Changing an antibody Fv against acylphosphatase

The target is acylphosphatase from Hyphomicrobiales: MNEKARLVFKGHLNPDAFIEFAGHRARRLDITLEITSADDAALSVTVEGAADLVDAFEMACSLGPYDCLVLDVVRTAA

The starting Fv, with its heavy (HC) and light (LC) chains each numbered sequentially: VH: QVQLVQSGAEVKKPGASVKVSCKAFGYNFTGYLMHWVRQAPGQGLEWVGWIIPVTGRTNYAQKFQGRVTMTRDTSISTAYMELSRLRSDDTAVYYCARSLDYNSGIAIWGQGTMVTVSS VL: DIQMTQSPSSVSASVGDRVTIACRASESIYNELNWYQQRPGKAPQLLIYAASKLHSGVPSRFSGSGSGTDFTLTINSLQPEDFATYYCQQYFSSPRTFGGGTKLEIK

Modelled complex:
Amino acid sequence: MNEKARLVFKGHLNPDAFIEFAGHRARRLDITLEITSADDAALSVTVEGAADLVDAFEMACSLGPYDCLVLDVVRTAA
Amino acid sequence: QVQLVQSGAEVKKPGASVKVSCKAFGYNFTGYLMHWVRQAPGQGLEWVGWIIPVTGRTNYAQKFQGRVTMTRDTSISTAYMELSRLRSDDTAVYYCARSLDYNSGIAIWGQGTMVTVSS
Amino acid sequence: DIQMTQSPSSVSASVGDRVTIACRASESIYNELNWYQQRPGKAPQLLIYAASKLHSGVPSRFSGSGSGTDFTLTINSLQPEDFATYYCQQYFSSPRTFGGGTKLEIK
Repeated sequence: MNEKARLVFKGHLNPDAFIEFAGHRARRLDITLEITSADDAALSVTVEGAADLVDAFEMACSLGPYDCLVLDVVRTAA
Repeated sequence: QVQLVQSGAEVKKPGASVKVSCKAFGYNFTGYLMHWVRQAPGQGLEWVGWIIPVTGRTNYAQKFQGRVTMTRDTSISTAYMELSRLRSDDTAVYYCARSLDYNSGIAIWGQGTMVTVSS
Repeated sequence: DIQMTQSPSSVSASVGDRVTIACRASESIYNELNWYQQRPGKAPQLLIYAASKLHSGVPSRFSGSGSGTDFTLTINSLQPEDFATYYCQQYFSSPRTFGGGTKLEIK
């Protein structure tokens, strides 16, 4: 069914660009997205959606947009 | 229930500043963008900008860059918009508004704050 | 900036009519478009999100369609409470931009 997860994307981020990118991916995957913190080192979110689409969201955001370098992703159940 | 409650109407002279408040109820204030939109009498809707409440980062429409400042106080779940160097064409109803989901289209609107700038 | 062009600017119609309102984006916004209804003296209210999805509580006589650059709002069997101004808005990018509005008036 639906899965709810916390994700932290760590690296060298443009927070405004990464937030826009994450929003686009969440909308495409029908994921509910909540930003819990954001700066140039990390973006923390809570997401909820179908389990395989949450996985796809995590993978897409791990690649990130052109001007963000994601070095690590931490996922926990929410 | 999700609700946005704005401060009352303001009457200002040209050259002054106005600060409108928007208090959020019924949801996690830091989890969503807060938008500001204005509407001059008899006119359409105009996006002013947004603020990310968790970080305080802002994005303003170019037209307002240098005159608008958006802030928030997360301890009282309140967003603010300050517009300076007011002119008569700033007369409008100013709305705060929250998206349906984070970074989606606007869904939840405040009741609006009329700002009248008259000489 | 993505420009949103709404047409017509006004429409006169009778109760029971079918009305369509168009919105065109200056570049592709995929399905990232909302429709709003605004009654005089009130804040706008969301009708349609993601181009075609009905917001909770909105009557099924409202529908949205389109993707890319061309979008429509359709009201089937117009009711007295539907006489209002309608706006489209893109949320694909910042700045968020609105169409100029379409005023729907009783004939």

Nothing here is measured in a lab; every structure and outcome is a computed prediction.

Consider HC R57K/Y102F/S104G. The old residues have no assignable contacts, because the starting Fv cannot be placed reliably on the target. Predicted affinity rises, and this mutant becomes the incumbent, the design on which further changes are made. HC F102 lies against target I19, G23, L33 and I35, with a backbone hydrogen bond to L33. HC K57 meets target D16, and HC G104 grazes target R27. The nonpolar patch may suit a ring without a hydroxyl, though no change is tested alone.

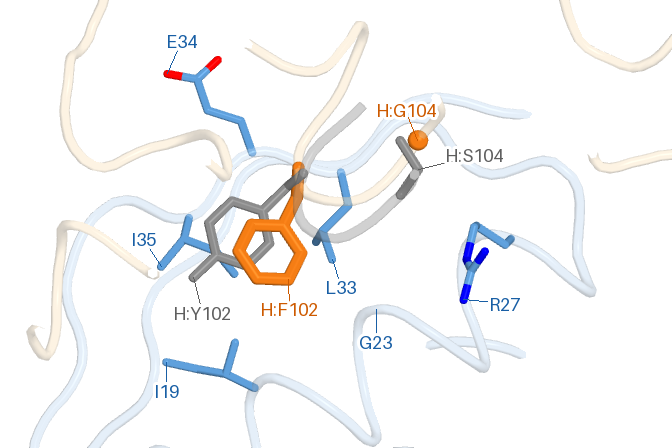
HC Y102F/S104G near target I19, R27, L33 and I35, with old side chains gray, new ones orange and target residues blue. Here and below, any dashes link polar atoms that lie close in one sampled model; a bond that most other predictions lack is treated as absent in the text.

In HC S99E/N103R, the old serine has no stable contact, while the asparagine touches target G23 and R27 and hydrogen-bonds to the G23 backbone. Against the target, this mutant is predicted to outperform the incumbent, and replaces it. HC E99 also lacks a partner, but HC R103 forms a salt bridge with target D30, and HC W50 reaches target E20. The charge pair plausibly helps offset hydrogen bonds lost to target R27, L33 and E34.

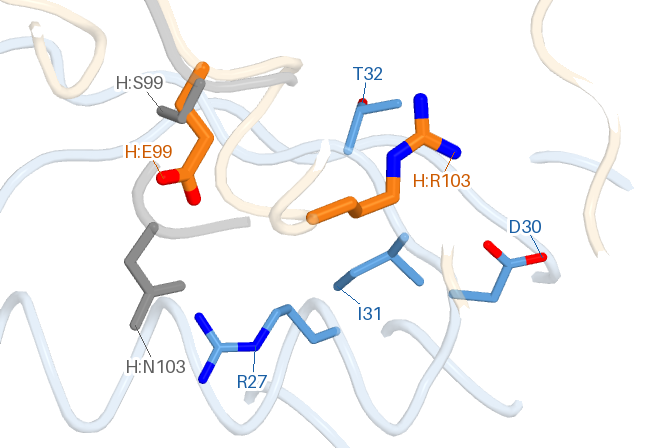
HC S99E/N103R near target R27, D30 and T32, with the old binder overlaid on the new pose.

HC V54I/E99S/F102Y alters a valine touching target A38, the unpartnered glutamate and the ring on the nonpolar patch. Applied to the incumbent, it strongly disfavors predicted binding. No reliable pose remains. Burying the tyrosine hydroxyl may be costly, which would also fit the starting design.

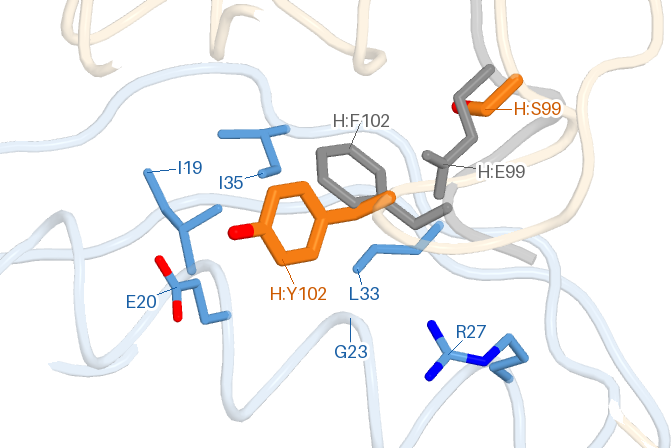
HC E99S/F102Y with target I19, G23, L33 and I35.

HC G31R/Y32K replaces a glycine whose backbone bonds to that of target I35 and a tyrosine resting on target E34. It is predicted to weaken binding greatly. The complex is too uncertain to assign contacts. Positive charge might seem suited to E34, but an arginine may not fit where the backbones meet.

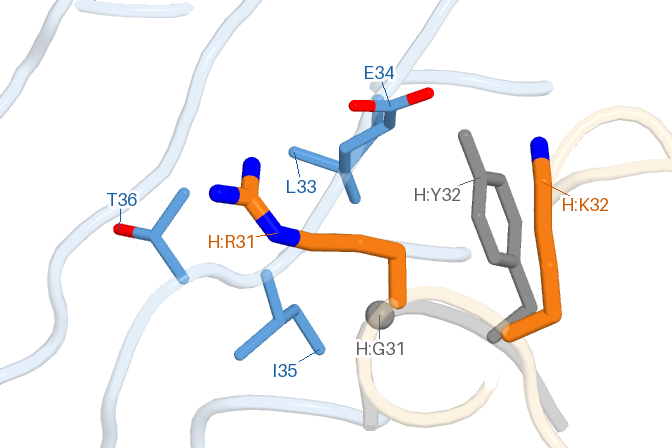
HC G31R/Y32K with target E34 and I35.

Next is HC Y32W/G104A with LC Y91L. HC Y32 touches target E34, while HC G104 grazes target R27 and LC Y91 lies against it. Modelled binding is sharply diminished. HC W32 keeps the E34 contact, HC A104 has no stable partner, and LC L91 still meets R27. Hydrogen bonds appear to target R27 and H24, while HC N28 loses its bond to target I35. These contacts do not readily explain so large a drop.

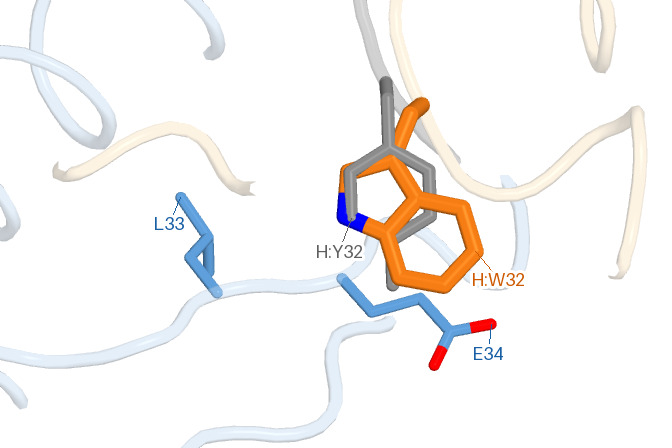
HC Y32W with target L33 and E34.

Consider HC W50H/I52F/K57H/F102A, whose old residues touch target E20, I19, D16 and the nonpolar patch, respectively. Relative to the incumbent, predicted affinity is much lower. The Fv has no dependable placement. Alanine probably leaves the patch uncovered, but four contacts are disturbed at once.

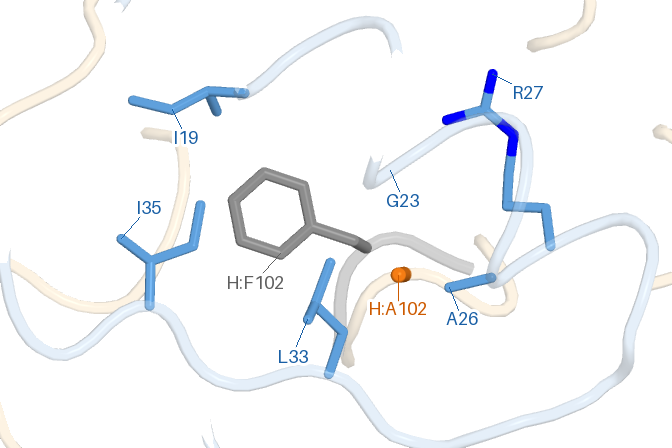
HC F102A with target I19, G23, L33 and I35.

HC D101F with LC Y91W enlarges residues that touch target T32 and R27, respectively. This mutant is predicted to perform worse than the incumbent. HC F101 now meets target L33, and LC W91 stays on R27. Neither adds a polar bond, so extra bulk may offer little here.

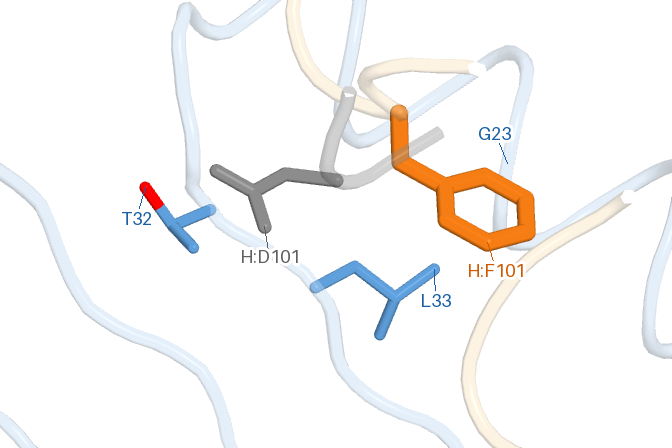
HC D101F with target G23, T32 and L33.

HC T30W/D101N changes a threonine that skims target I35 and the aspartate on target T32. Applied to the incumbent, it heavily disfavors computed binding. No trustworthy pose emerges. Tryptophan is much the larger change in size and may crowd the interface, though the pair cannot be separated here.

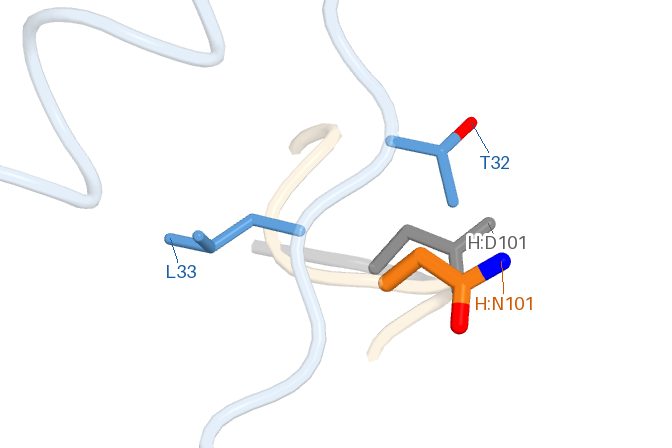
HC D101N with target T32 and L33.

In HC N28I/G31P/G104I, the old N28 hydrogen-bonds to target E34, both N28 and G31 bond to the target I35 backbone, and G104 brushes target R27. The calculation predicts far weaker binding. The pose shifts, and HC T55 and K57 leave target D16. Neither isoleucine finds a stable partner, while HC P31 rests on target E34. Proline lacks a backbone NH and isoleucine a polar side chain, which may explain why both I35 bonds vanish.

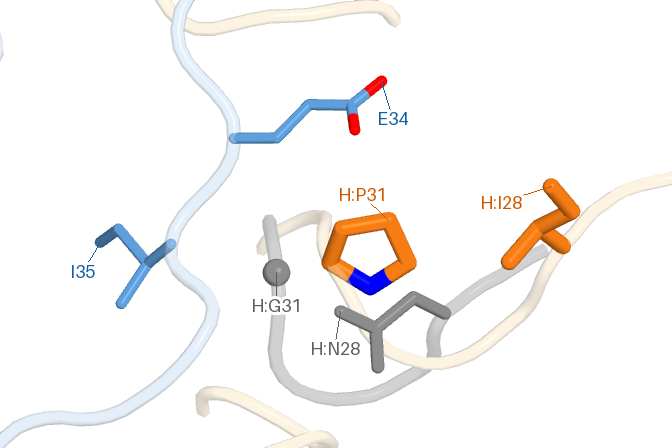
HC N28I/G31P with target E34 and I35.

Next comes HC L100T/D101N/A107G with LC Y91E. Of the old residues, only HC D101 and LC Y91 make steady contacts, with target T32 and R27. Predicted binding is greatly enhanced, giving a new incumbent. LC E91 adds a salt bridge and a backbone hydrogen bond to R27. HC N101 keeps T32 and pairs backbones with target L33, while HC F102 does likewise with R27 but leaves target I19. HC T100 and G107 have no steady contacts. Matching the arginine's charge probably helps, as may removing an acid from a loop that approaches target D30. Since D101N also appears in a losing mutant, suspicion there falls more on HC T30W.

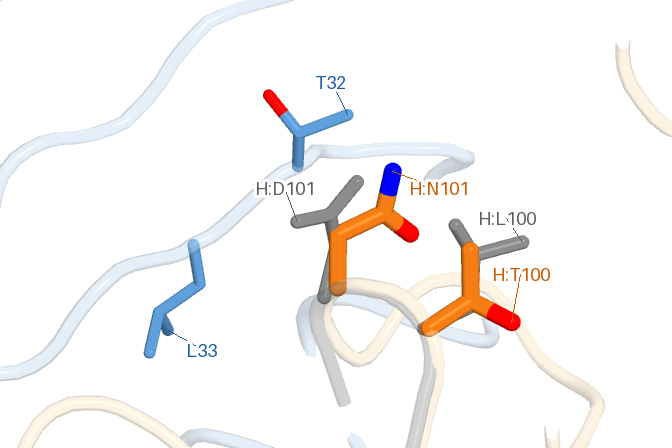
HC L100T/D101N with target T32 and L33.

Consider HC L33F with LC Y30S/P95V. HC L33 only just reaches target I19, LC Y30 skims target R28, and LC P95 has no stable contact. Predicted affinity is raised, and all three changes carry forward. HC F33 sits against I19, and LC S30 hydrogen-bonds to R28, as does LC N31. LC V95 remains unpartnered, but LC S94 gains a bond to target E20. The ring may cover nonpolar surface that HC F102 has left, while serine may let its loop approach the arginine.

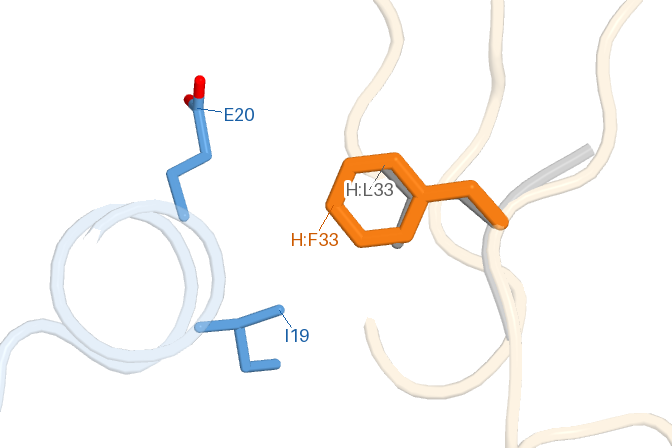
HC L33F with target I19 and E20.

HC N28T with LC E91Y changes the asparagine bonded to the target I35 backbone and the glutamate paired with target R27. Against the target, this mutant is modelled as far worse than the incumbent. HC T28 bonds to target E34 instead. LC Y91 still touches R27 but without the salt bridge or hydrogen bond, and HC F102 also loses its R27 bond. The missing charge pair is a likely contributor.

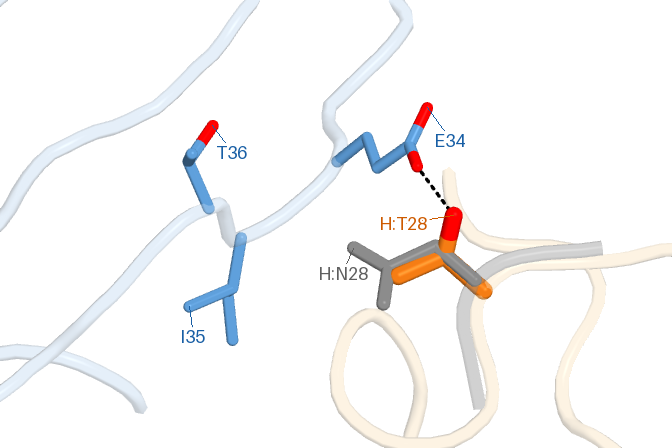
HC N28T with target E34, I35 and T36.

HC N28H/G104S with LC E91S alters the same partners of target I35 and R27, plus the glycine grazing R27. Applied to the incumbent, it strongly disfavors predicted binding. HC H28 turns to target E34, HC S104 still only grazes R27, and LC S91 loses steady contact. The backbone bonds of HC N101 and F102 also disappear. Serine seems a poor substitute for the longer, charged glutamate, although the I35 bond is again lost alongside it.

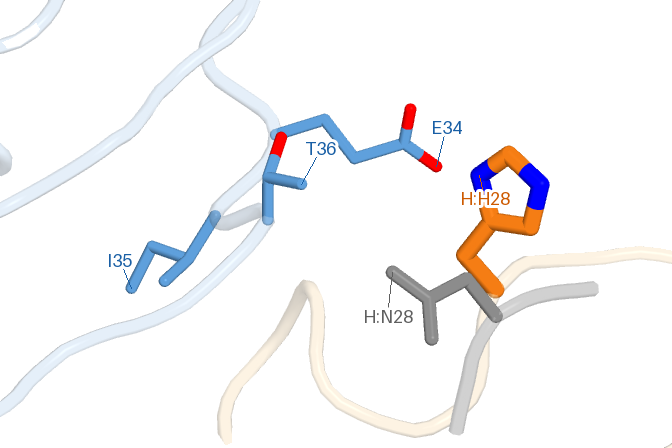
HC N28H with target E34, I35 and T36.

HC Y32W/K57A with LC S30R replaces residues touching target E34 and D16 and the serine bonded to target R28. Binding is predicted to weaken greatly. HC W32 merely skims target T32 to E34, and HC A57 touches D16 without a complementary charge. LC R30 puts positive charge beside R28, which also loses its bond with LC N31, and HC N28 again trades target I35 for E34. Repulsion between the arginines plausibly contributes.

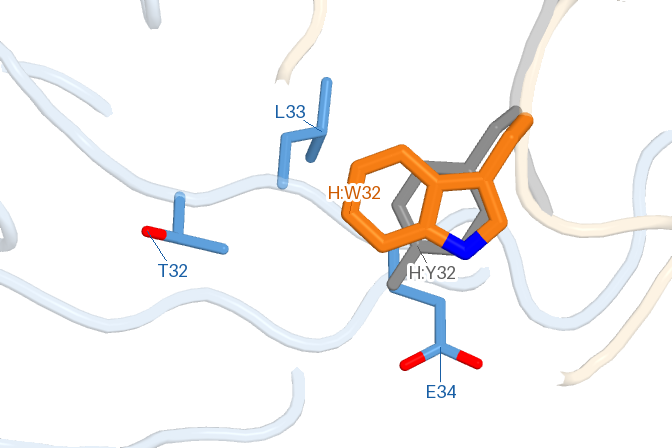
HC Y32W with target T32, L33 and E34.

HC N101D/F102Y/R103N restores the starting residues in a stretch that bonds to the backbones of target L33 and R27, covers the nonpolar patch and pairs with target D30. Computed binding is severely diminished. No credible pose survives, as in every design with HC Y102. The hydroxyl is again suspect, as is the less positive charge near D30.

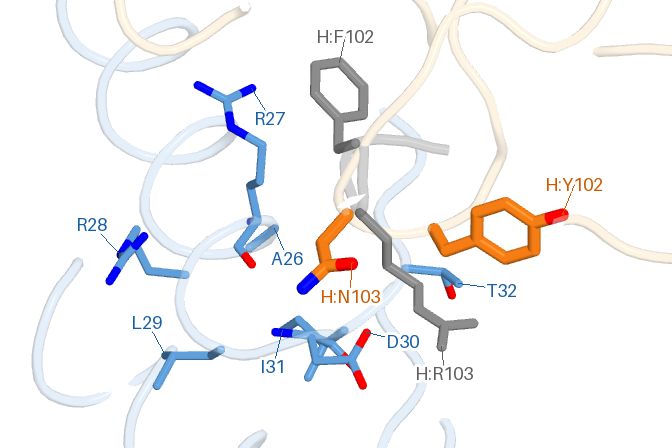
HC F102Y/R103N near target R27, D30 and T32, with the mutant overlaid on the earlier design's pose.

The best design carries HC L33F/R57K/S99E/L100T/D101N/Y102F/N103R/S104G/A107G and LC Y30S/Y91E/P95V. It has a confidently modelled interface and is predicted to bind far better than the start.

Its sequence is: VH: QVQLVQSGAEVKKPGASVKVSCKAFGYNFTGYFMHWVRQAPGQGLEWVGWIIPVTGKTNYAQKFQGRVTMTRDTSISTAYMELSRLRSDDTAVYYCARETNFRGGIGIWGQGTMVTVSS VL: DIQMTQSPSSVSASVGDRVTIACRASESISNELNWYQQRPGKAPQLLIYAASKLHSGVPSRFSGSGSGTDFTLTINSLQPEDFATYYCQQEFSSVRTFGGGTKLEIK

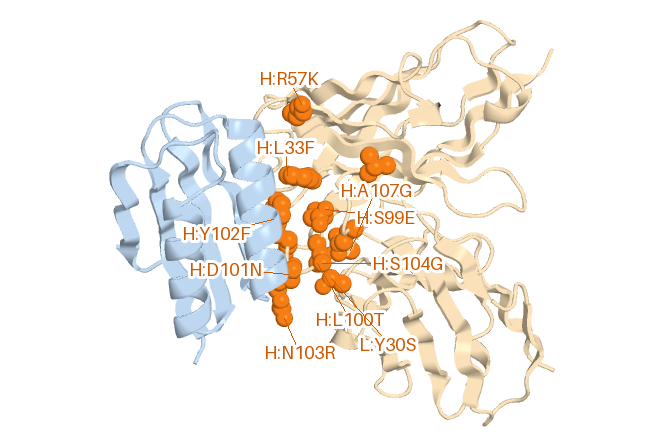
The final complex, with the target pale blue, the binder pale orange and side chains that differ from the start as orange spheres.

The predictions favor a nonpolar center surrounded by matched charges. Phenylalanine at HC 102 covers target G23, L33 and I35, while HC F33 and I52 cover target I19. Target D30 pairs with basic HC R103 and LC K53, and target R27 with acidic LC E91 and E32. Target R28 also pairs with LC E32 and takes hydrogen bonds from the small polar LC S30 and N31. HC T55 and K57 meet target D16, and HC W50 lies on target E20.

The favored designs also hold the target's backbone, through HC N28 and G31 at I35, HC N101 at L33 and HC F102 at R27, and they keep glycine at HC 104. The predictions argue against tyrosine or alanine at HC 102, added bulk at HC 30 to 32, replacing HC N28, losing the acid at LC 91 and placing positive charge beside target R28. Because every mutant combines changes, each single-position preference remains an inference.